# A nanobody interface on a Leptotrichia EVE domain-containing protein

Target, an EVE domain-containing protein from Leptotrichia, possibly a single domain of it: MRYWIIPANSTKYDYFAAFNDKGFIDWTKKSKYEEGDTVYLYCTRPQQKIMYKAIIEKIFISSNIEVDDSKYWLNKSEFDKNKNMKKEFIRLKLLKYVDNENLSLENLKDNGLKTAPQGPLRVASELLEYIEKYI

Starting binder, a nanobody (VHH): EVQLVESGGGVVQPGGSLRLSCAASGSISNILAMAWYRQAPGKQRELVALIYGNGRTYSADSVKGRFTISRVNAKDTVYLQMNSLRPEDTALYYCYMHTSSDGVESEYWGQGTLVTVSS

Backbone model:
Amino acid sequence: MRYWIIPANSTKYDYFAAFNDKGFIDWTKKSKYEEGDTVYLYCTRPQQKIMYKAIIEKIFISSNIEVDDSKYWLNKSEFDKNKNMKKEFIRLKLLKYVDNENLSLENLKDNGLKTAPQGPLRVASELLEYIEKYI
Amino acid sequence: EVQLVESGGGVVQPGGSLRLSCAASGSISNILAMAWYRQAPGKQRELVALIYGNGRTYSADSVKGRFTISRVNAKDTVYLQMNSLRPEDTALYYCYMHTSSDGVESEYWGQGTLVTVSS
Repeated sequence: MRYWIIPANSTKYDYFAAFNDKGFIDWTKKSKYEEGDTVYLYCTRPQQKIMYKAIIEKIFISSNIEVDDSKYWLNKSEFDKNKNMKKEFIRLKLLKYVDNENLSLENLKDNGLKTAPQGPLRVASELLEYIEKYI
Repeated sequence: EVQLVESGGGVVQPGGSLRLSCAASGSISNILAMAWYRQAPGKQRELVALIYGNGRTYSADSVKGRFTISRVNAKDTVYLQMNSLRPEDTALYYCYMHTSSDGVESEYWGQGTLVTVSS
């Protein structure tokens, strides 16, 4: 079992609404994730904090999925591009939402994060224990 | 070194119940998570239920509402209460524990306990 930070940009995809409505989001698989891995979603600007704890419930190819999530995409061209690609996806099942400044970028960097996340990061050691204290 | 010992497996009729136990022994540091996995013949091992060190739980959709993972505080024992059992729940059930000590993570697996659901 591994633990990941995945950065997410709310200006491209409304994951707040998707999590509230469905309790999960489907996200592009961009690392060696496995089912059962834990994900901390780092919400980029303006939040700049970890706000979601999720678990990777399944891994799949999205080419034949009939689940319409188009209403959560804020950029239609990004949706069309992503929908037409044969890529692996992960289902992030929501476990916890928090709005806690202890999980801000500044505080994460004080506790083992080197830079703002620009892609999926493996979480271990001191940083993992810090995040788990507040989420 | 940590050892995990499962118990409570057996043969049960459809609709029945079982309670699996997993006792950890040895020198145990910070527990990040404990879990139950299962593997049926010819299938991949799958996560069934998980409990984090802070008590937050997850259950797979296939068992949600039927299986409940729990842990006794101050003990290194995890339970899986299995209700409304179905033939497709027949599998070898493995206990799992994930720990962290001084920034070093360790994973431990039990030997497994067999659950057979048949009429």

The site on the target has three parts. One is the N-terminus, with M1 and the nearby strand residue Y3. Another is a strand surface where G36, T38, I55 and L95 lie among the charged K53, E57, K93 and K96. The third runs from the loop residues A124 and S125, through a helix carrying L128, E129 and E132, to the C-terminal I135.

The starting binder covers the strands with Y52, R56 and Y58 of CDR2, while L50 of the same loop meets target M1. CDR1 sets L32 against the helix, and CDR3 reaches both the N-terminus and the start of the helix. Numbering is sequential along each chain and follows no antibody scheme.

All structures and effects on binding described here come from computational prediction, not from experiments. Each step makes one change to the reference, meaning the best design so far, and is judged against it.

## CDR1 and CDR2 across the site

Step 1, A33V in CDR1, gives a large predicted loss. The binder's A33 only grazes target M1 and Y3, and with valine there the model cannot place the binder reliably. Valine adds two methyl groups close to the backbone, so lack of room is a plausible cause, although such faint contacts do not establish it. The reference keeps A33.

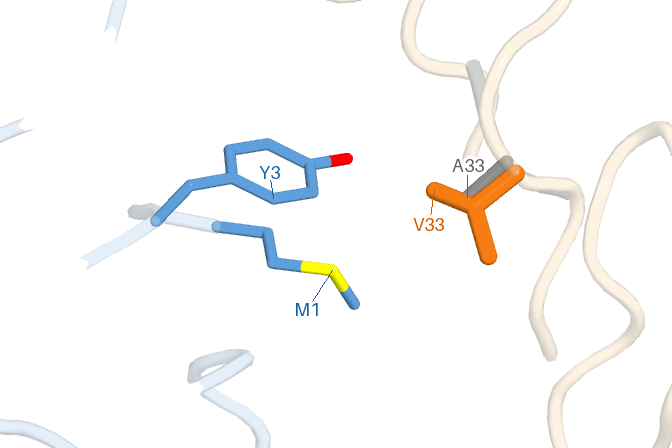
A33V beside target M1 and Y3, with the old side chain in gray, the new one in orange and target residues in blue. Dashes in these pictures mark polar contacts in a single prediction; a bond that most other predictions lack is treated as absent in the text.

In step 2, Y52I in CDR2 brings a large predicted loss. The binder's tyrosine hydrogen-bonds to target T38 and rests against T38, K53 and L95; the isoleucine variant has no dependable bound arrangement. Isoleucine is hydrophobic, but it is shorter and has neither a flat ring nor a hydroxyl. Any of these differences could matter on a strand surface that mixes polar and nonpolar groups.

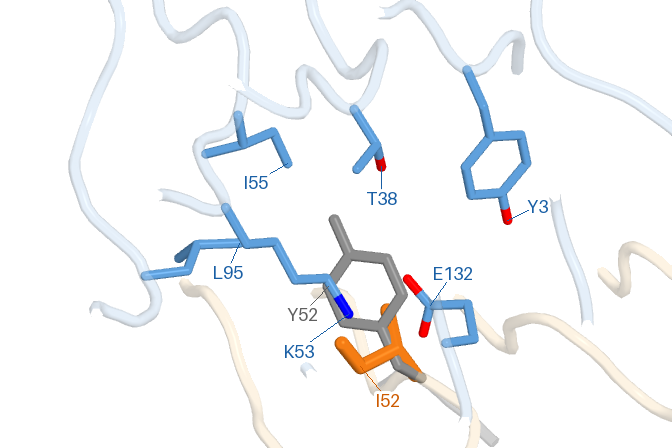
Y52I overlaid on the reference pose, with target residues including T38, K53 and L95.

Step 3 makes L32M in CDR1, and the result is a predicted gain. Leucine lies against target L128 alone, whereas methionine keeps that contact and extends along the helix to E129 and E132. Its longer, unbranched side chain probably follows the helix surface better, reaching the nonpolar stems of the glutamates without adding a charge. The L32M design becomes the reference.

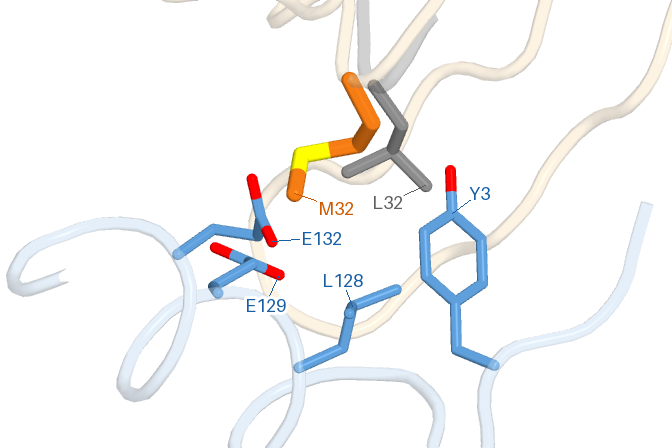
L32M with target Y3, L128, E129 and E132.

## CDR3 between target Y3 and the helix

H98D, the change in step 4, produces a predicted loss. The binder's histidine both hydrogen-bonds to target Y3 and presses against it, while aspartate retains only the hydrogen bond. Other CDR3 contacts shift as well: binder E105 gains a salt bridge with target R122 but loses its bond to the S125 backbone, and binder S100 loses its bond to target E129. The new salt bridge apparently does not make up for the missing ring and lost bonds, and H98 stays.

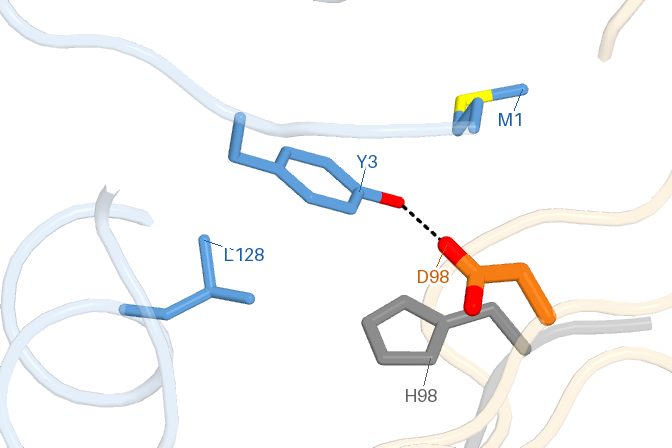
H98D with target M1, Y3 and L128.

Step 5 introduces S100D, with a large predicted loss. In the reference, this serine hydrogen-bonds to target E129; after the change, no convincing complex emerges. A serine hydroxyl can donate a hydrogen bond to a carboxylate, but a charged aspartate cannot. The change probably turns a favorable pairing into repulsion beside an acidic helix.

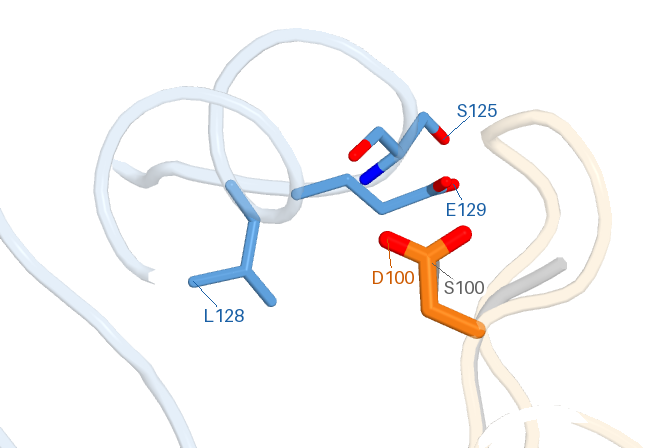
S100D overlaid on the reference pose, near target S125, L128 and E129.

For E105G in step 6, the predicted loss is large. The binder's glutamate sits against target A124 and hydrogen-bonds to the backbone of S125. With glycine, the binder's position becomes uncertain. Removing the side chain takes away a means of holding this target loop and may also make CDR3 more flexible, two effects that this step cannot separate.

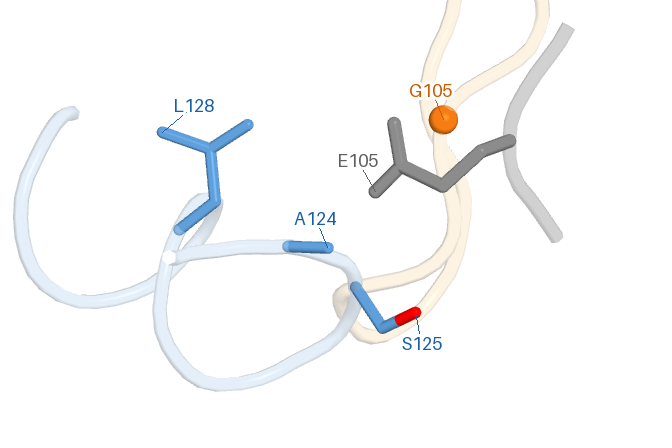
E105G overlaid on the reference pose, near target A124, S125 and L128.

## Around the target's two termini

Step 7, L50V in CDR2, leads to a large predicted loss. The binder's leucine makes a hydrophobic contact with target M1, and the valine variant cannot be docked with confidence. Valine is also nonpolar, but it is one carbon shorter and branches earlier. This suggests that reach and shape matter here in addition to hydrophobicity.

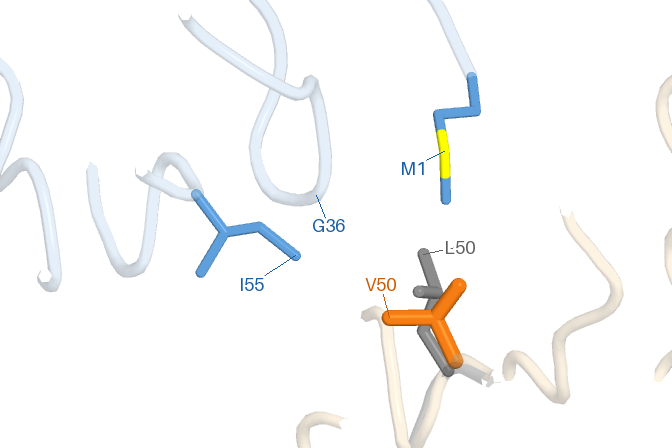
L50V with target M1, G36 and I55.

Back in CDR3, step 8 tries H98V and incurs a large predicted loss. Histidine supplies both packing and a hydrogen bond at target Y3, whereas valine yields no trustworthy model of the complex. Aspartate, which keeps the hydrogen bond, costs less against the same reference. Together the two variants suggest that a polar partner for Y3 matters and that the ring adds further support.

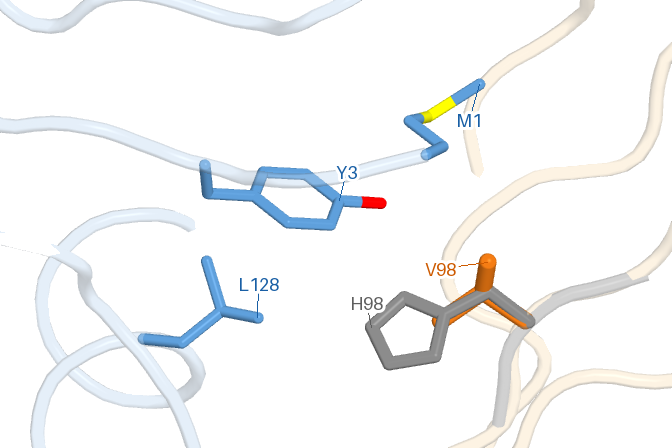
H98V overlaid on the reference pose, beside target M1, Y3 and L128.

In step 9, N54Q in CDR2 leaves predicted binding essentially unchanged. Asparagine only brushes target I135, while the longer glutamine hydrogen-bonds to the backbone of target E132. Binder R56 also gains a bond to the target L95 backbone and is no longer close to target K53, but binder Y96 loses its bond to the target M1 backbone. These shifts seem either to cancel or to matter little, so the reference keeps N54.

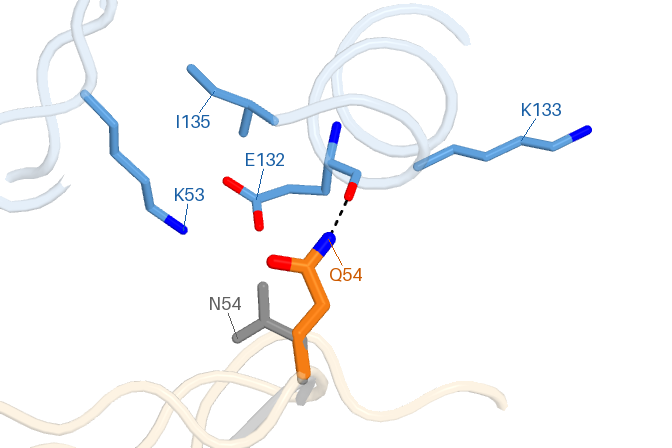
N54Q with target K53, E132, K133 and I135.

Step 10 places A35W in CDR1, at a large predicted loss. The binder's alanine has only marginal contact with target M1, and the tryptophan variant finds no well-defined placement. A bulky indole probably cannot fit where a methyl group sits without displacing the target's N-terminus or neighboring binder side chains. As at binder position 33, light contact need not mean spare room.

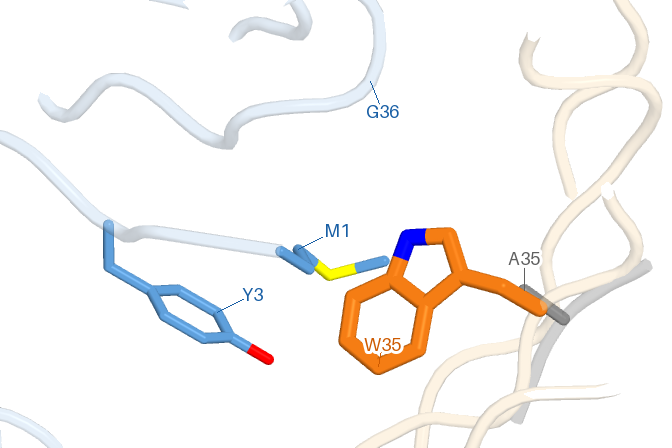
A35W overlaid on the reference pose, beside target M1, Y3 and G36.

## The helix face and the strand surface

With M32N in step 11 comes a large predicted loss. The binder's methionine spans target L128, E129 and E132, but asparagine leaves the binding mode unresolved. Although an amide might seem a good partner for the glutamates, asparagine is short and polar. It probably cannot replace the nonpolar contact that both leucine and methionine make with L128.

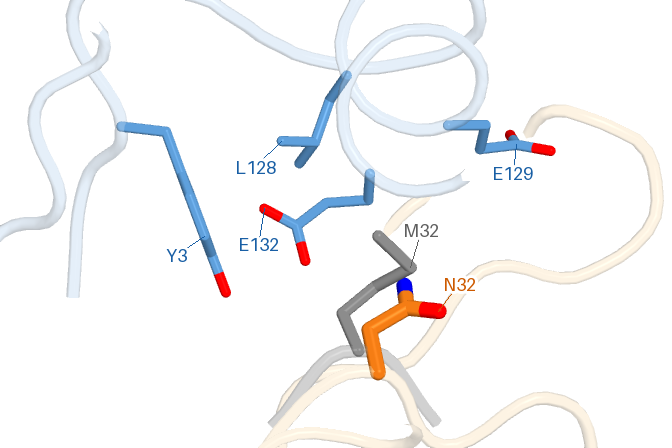
M32N overlaid on the reference pose, with target Y3, L128, E129 and E132.

Step 12, Y58F in CDR2, registers a large predicted loss. The binder's tyrosine lies on target I55 and L95 and hydrogen-bonds to E57. Phenylalanine keeps the ring, yet the model no longer settles on a credible complex. Since the hydroxyl is the only difference, its bond to E57 is the likeliest missing piece.

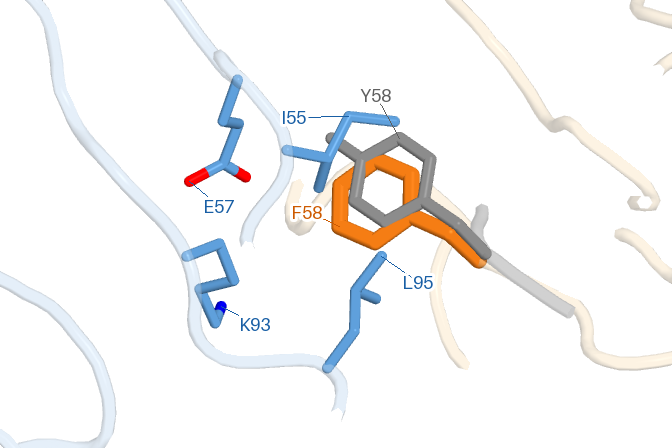
Y58F with target I55, E57, K93 and L95.

Step 13, R56I in CDR2, yields a large predicted gain. The binder's arginine rests on target L95 and K96, but it brings a positive charge close to both K53 and K96. Isoleucine keeps the packing, extends it to K53 and removes the like charge. Relief of repulsion and a better fit against the leucine and the lysines' hydrocarbon stems probably both contribute. The gain comes even though binder Y96 loses its hydrogen bond to the target M1 backbone. The reference now carries L32M/R56I.

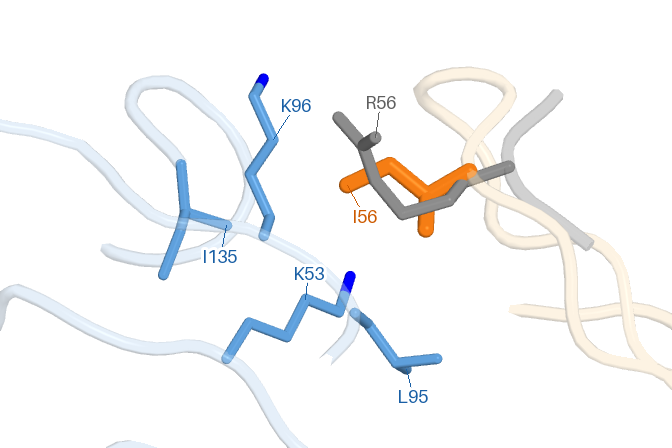
R56I with target K53, L95, K96 and I135.

## CDR2 against target M1

L50Y in step 14 results in a large predicted loss. Where leucine fits against target M1, tyrosine only skims M1, G36 and I55, and binder I56 loses its contact with target K53. The larger side chain thus packs less well, perhaps because its rigid ring shifts the way CDR2 sits on the strands.

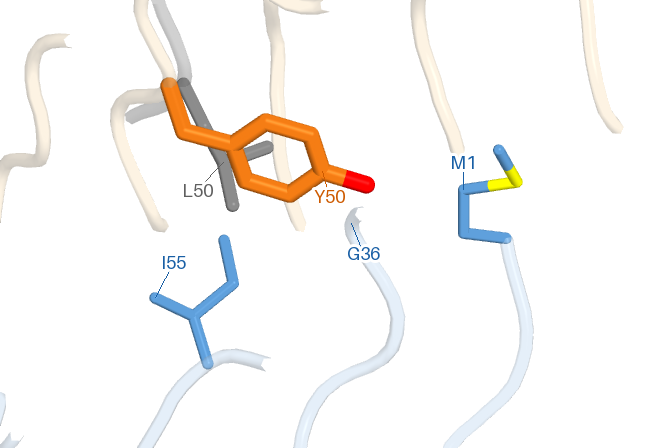
L50Y with target M1, G36 and I55.

At the same position, step 15 makes L50D, and the predicted loss is large. Leucine's contact with target M1 gives way to a complex too uncertain to interpret. A short, charged side chain is probably a poor neighbor for methionine and costly to shield from water. With smaller, larger and charged replacements all disfavored, L50 appears to offer a particular match of shape and nonpolar surface.

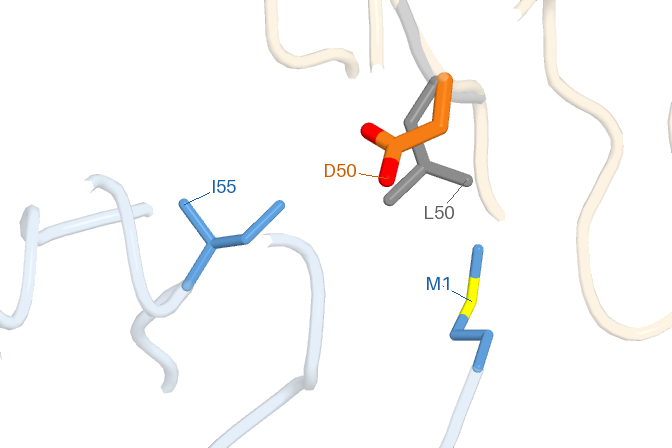
L50D overlaid on the reference pose, beside target M1 and I55.

## CDR1 along the helix

Step 16 tests M32H, which shows a predicted loss. Histidine still meets target L128 and E129 but lacks methionine's contact with E132. Packing also disappears between binder I56 and target K53, and between binder S100 and target E129. A rigid, more polar ring seems to follow the helix less well than a flexible nonpolar chain, so M32 stays.

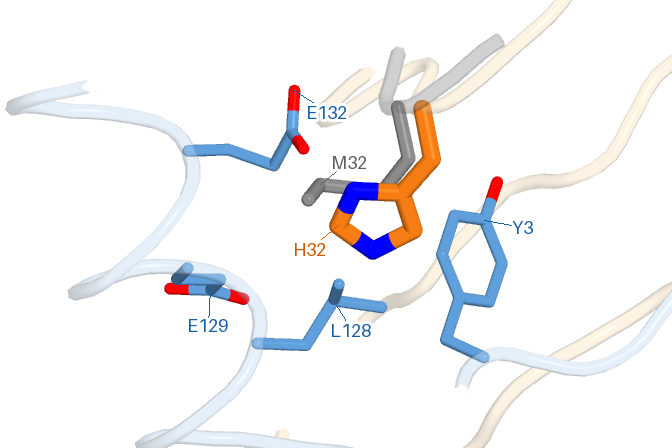
M32H with target Y3, L128, E129 and E132.

In step 17, N30Q is neutral in the prediction. The binder's asparagine sits at the very edge of contact with target E129, and glutamine makes no consistent contact with the target. Binder I56 loses its packing against target K53 here too, which suggests that this contact alone is not decisive. The reference keeps N30.

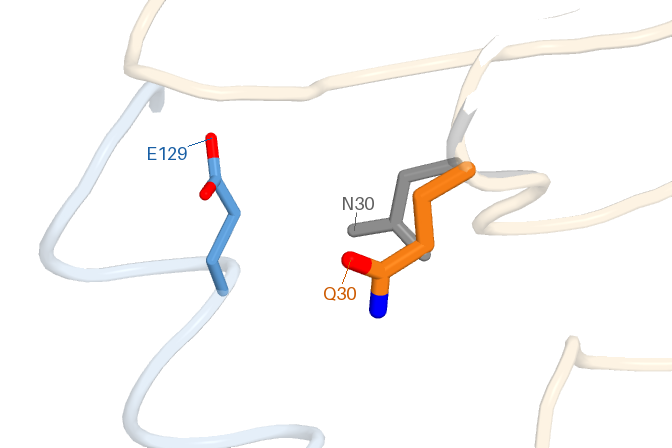
N30Q beside target E129.

## The whole interface

The best design is L32M/R56I, a large predicted gain over the start with a confidently modelled interface.

Final sequence: EVQLVESGGGVVQPGGSLRLSCAASGSISNIMAMAWYRQAPGKQRELVALIYGNGITYSADSVKGRFTISRVNAKDTVYLQMNSLRPEDTALYYCYMHTSSDGVESEYWGQGTLVTVSS

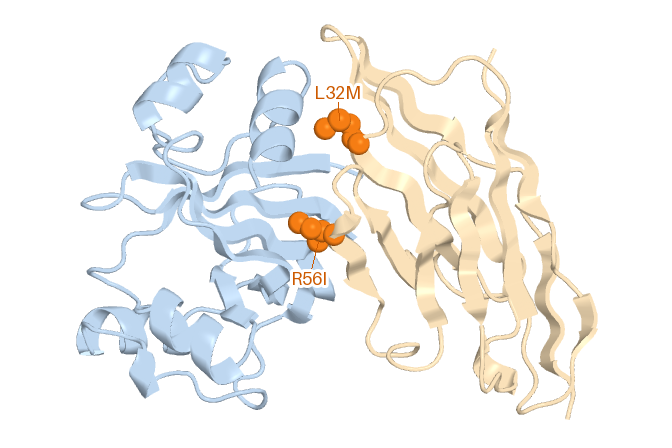
The final complex, with the target in pale blue, the binder in pale orange and the L32M/R56I side chains as orange spheres.

On the target's strands, the predictions favor an uncharged, hydrophobic side chain at binder position 56, where isoleucine lies among target K53, L95 and K96. They also favor tyrosines at binder positions 52 and 58, which combine ring packing with hydrogen bonds to target T38 and E57 respectively. On the helix, the preference is for a long, flexible, nonpolar residue at binder position 32, with methionine the best of those tried.

At the target's N-terminus, the favored binder residues are L50 against M1, H98 as a hydrogen-bonding ring against Y3, and the small A33 and A35. In CDR3, binder S100 suits target E129, and binder E105 suits target A124 and S125. Binder positions 30 and 54 accept glutamine without predicted benefit. The binder's framework residues D61 and K64 remain near like charges, target E57 and K93 respectively, but no step tests them.

The predictions argue against positive charge at binder position 56, aspartate at 50, 98 or 100, added bulk at 33 or 35, and glycine at 105. They also discourage trimming side chains that already fit, since changes as conservative as L50V and Y58F each bring a large predicted loss.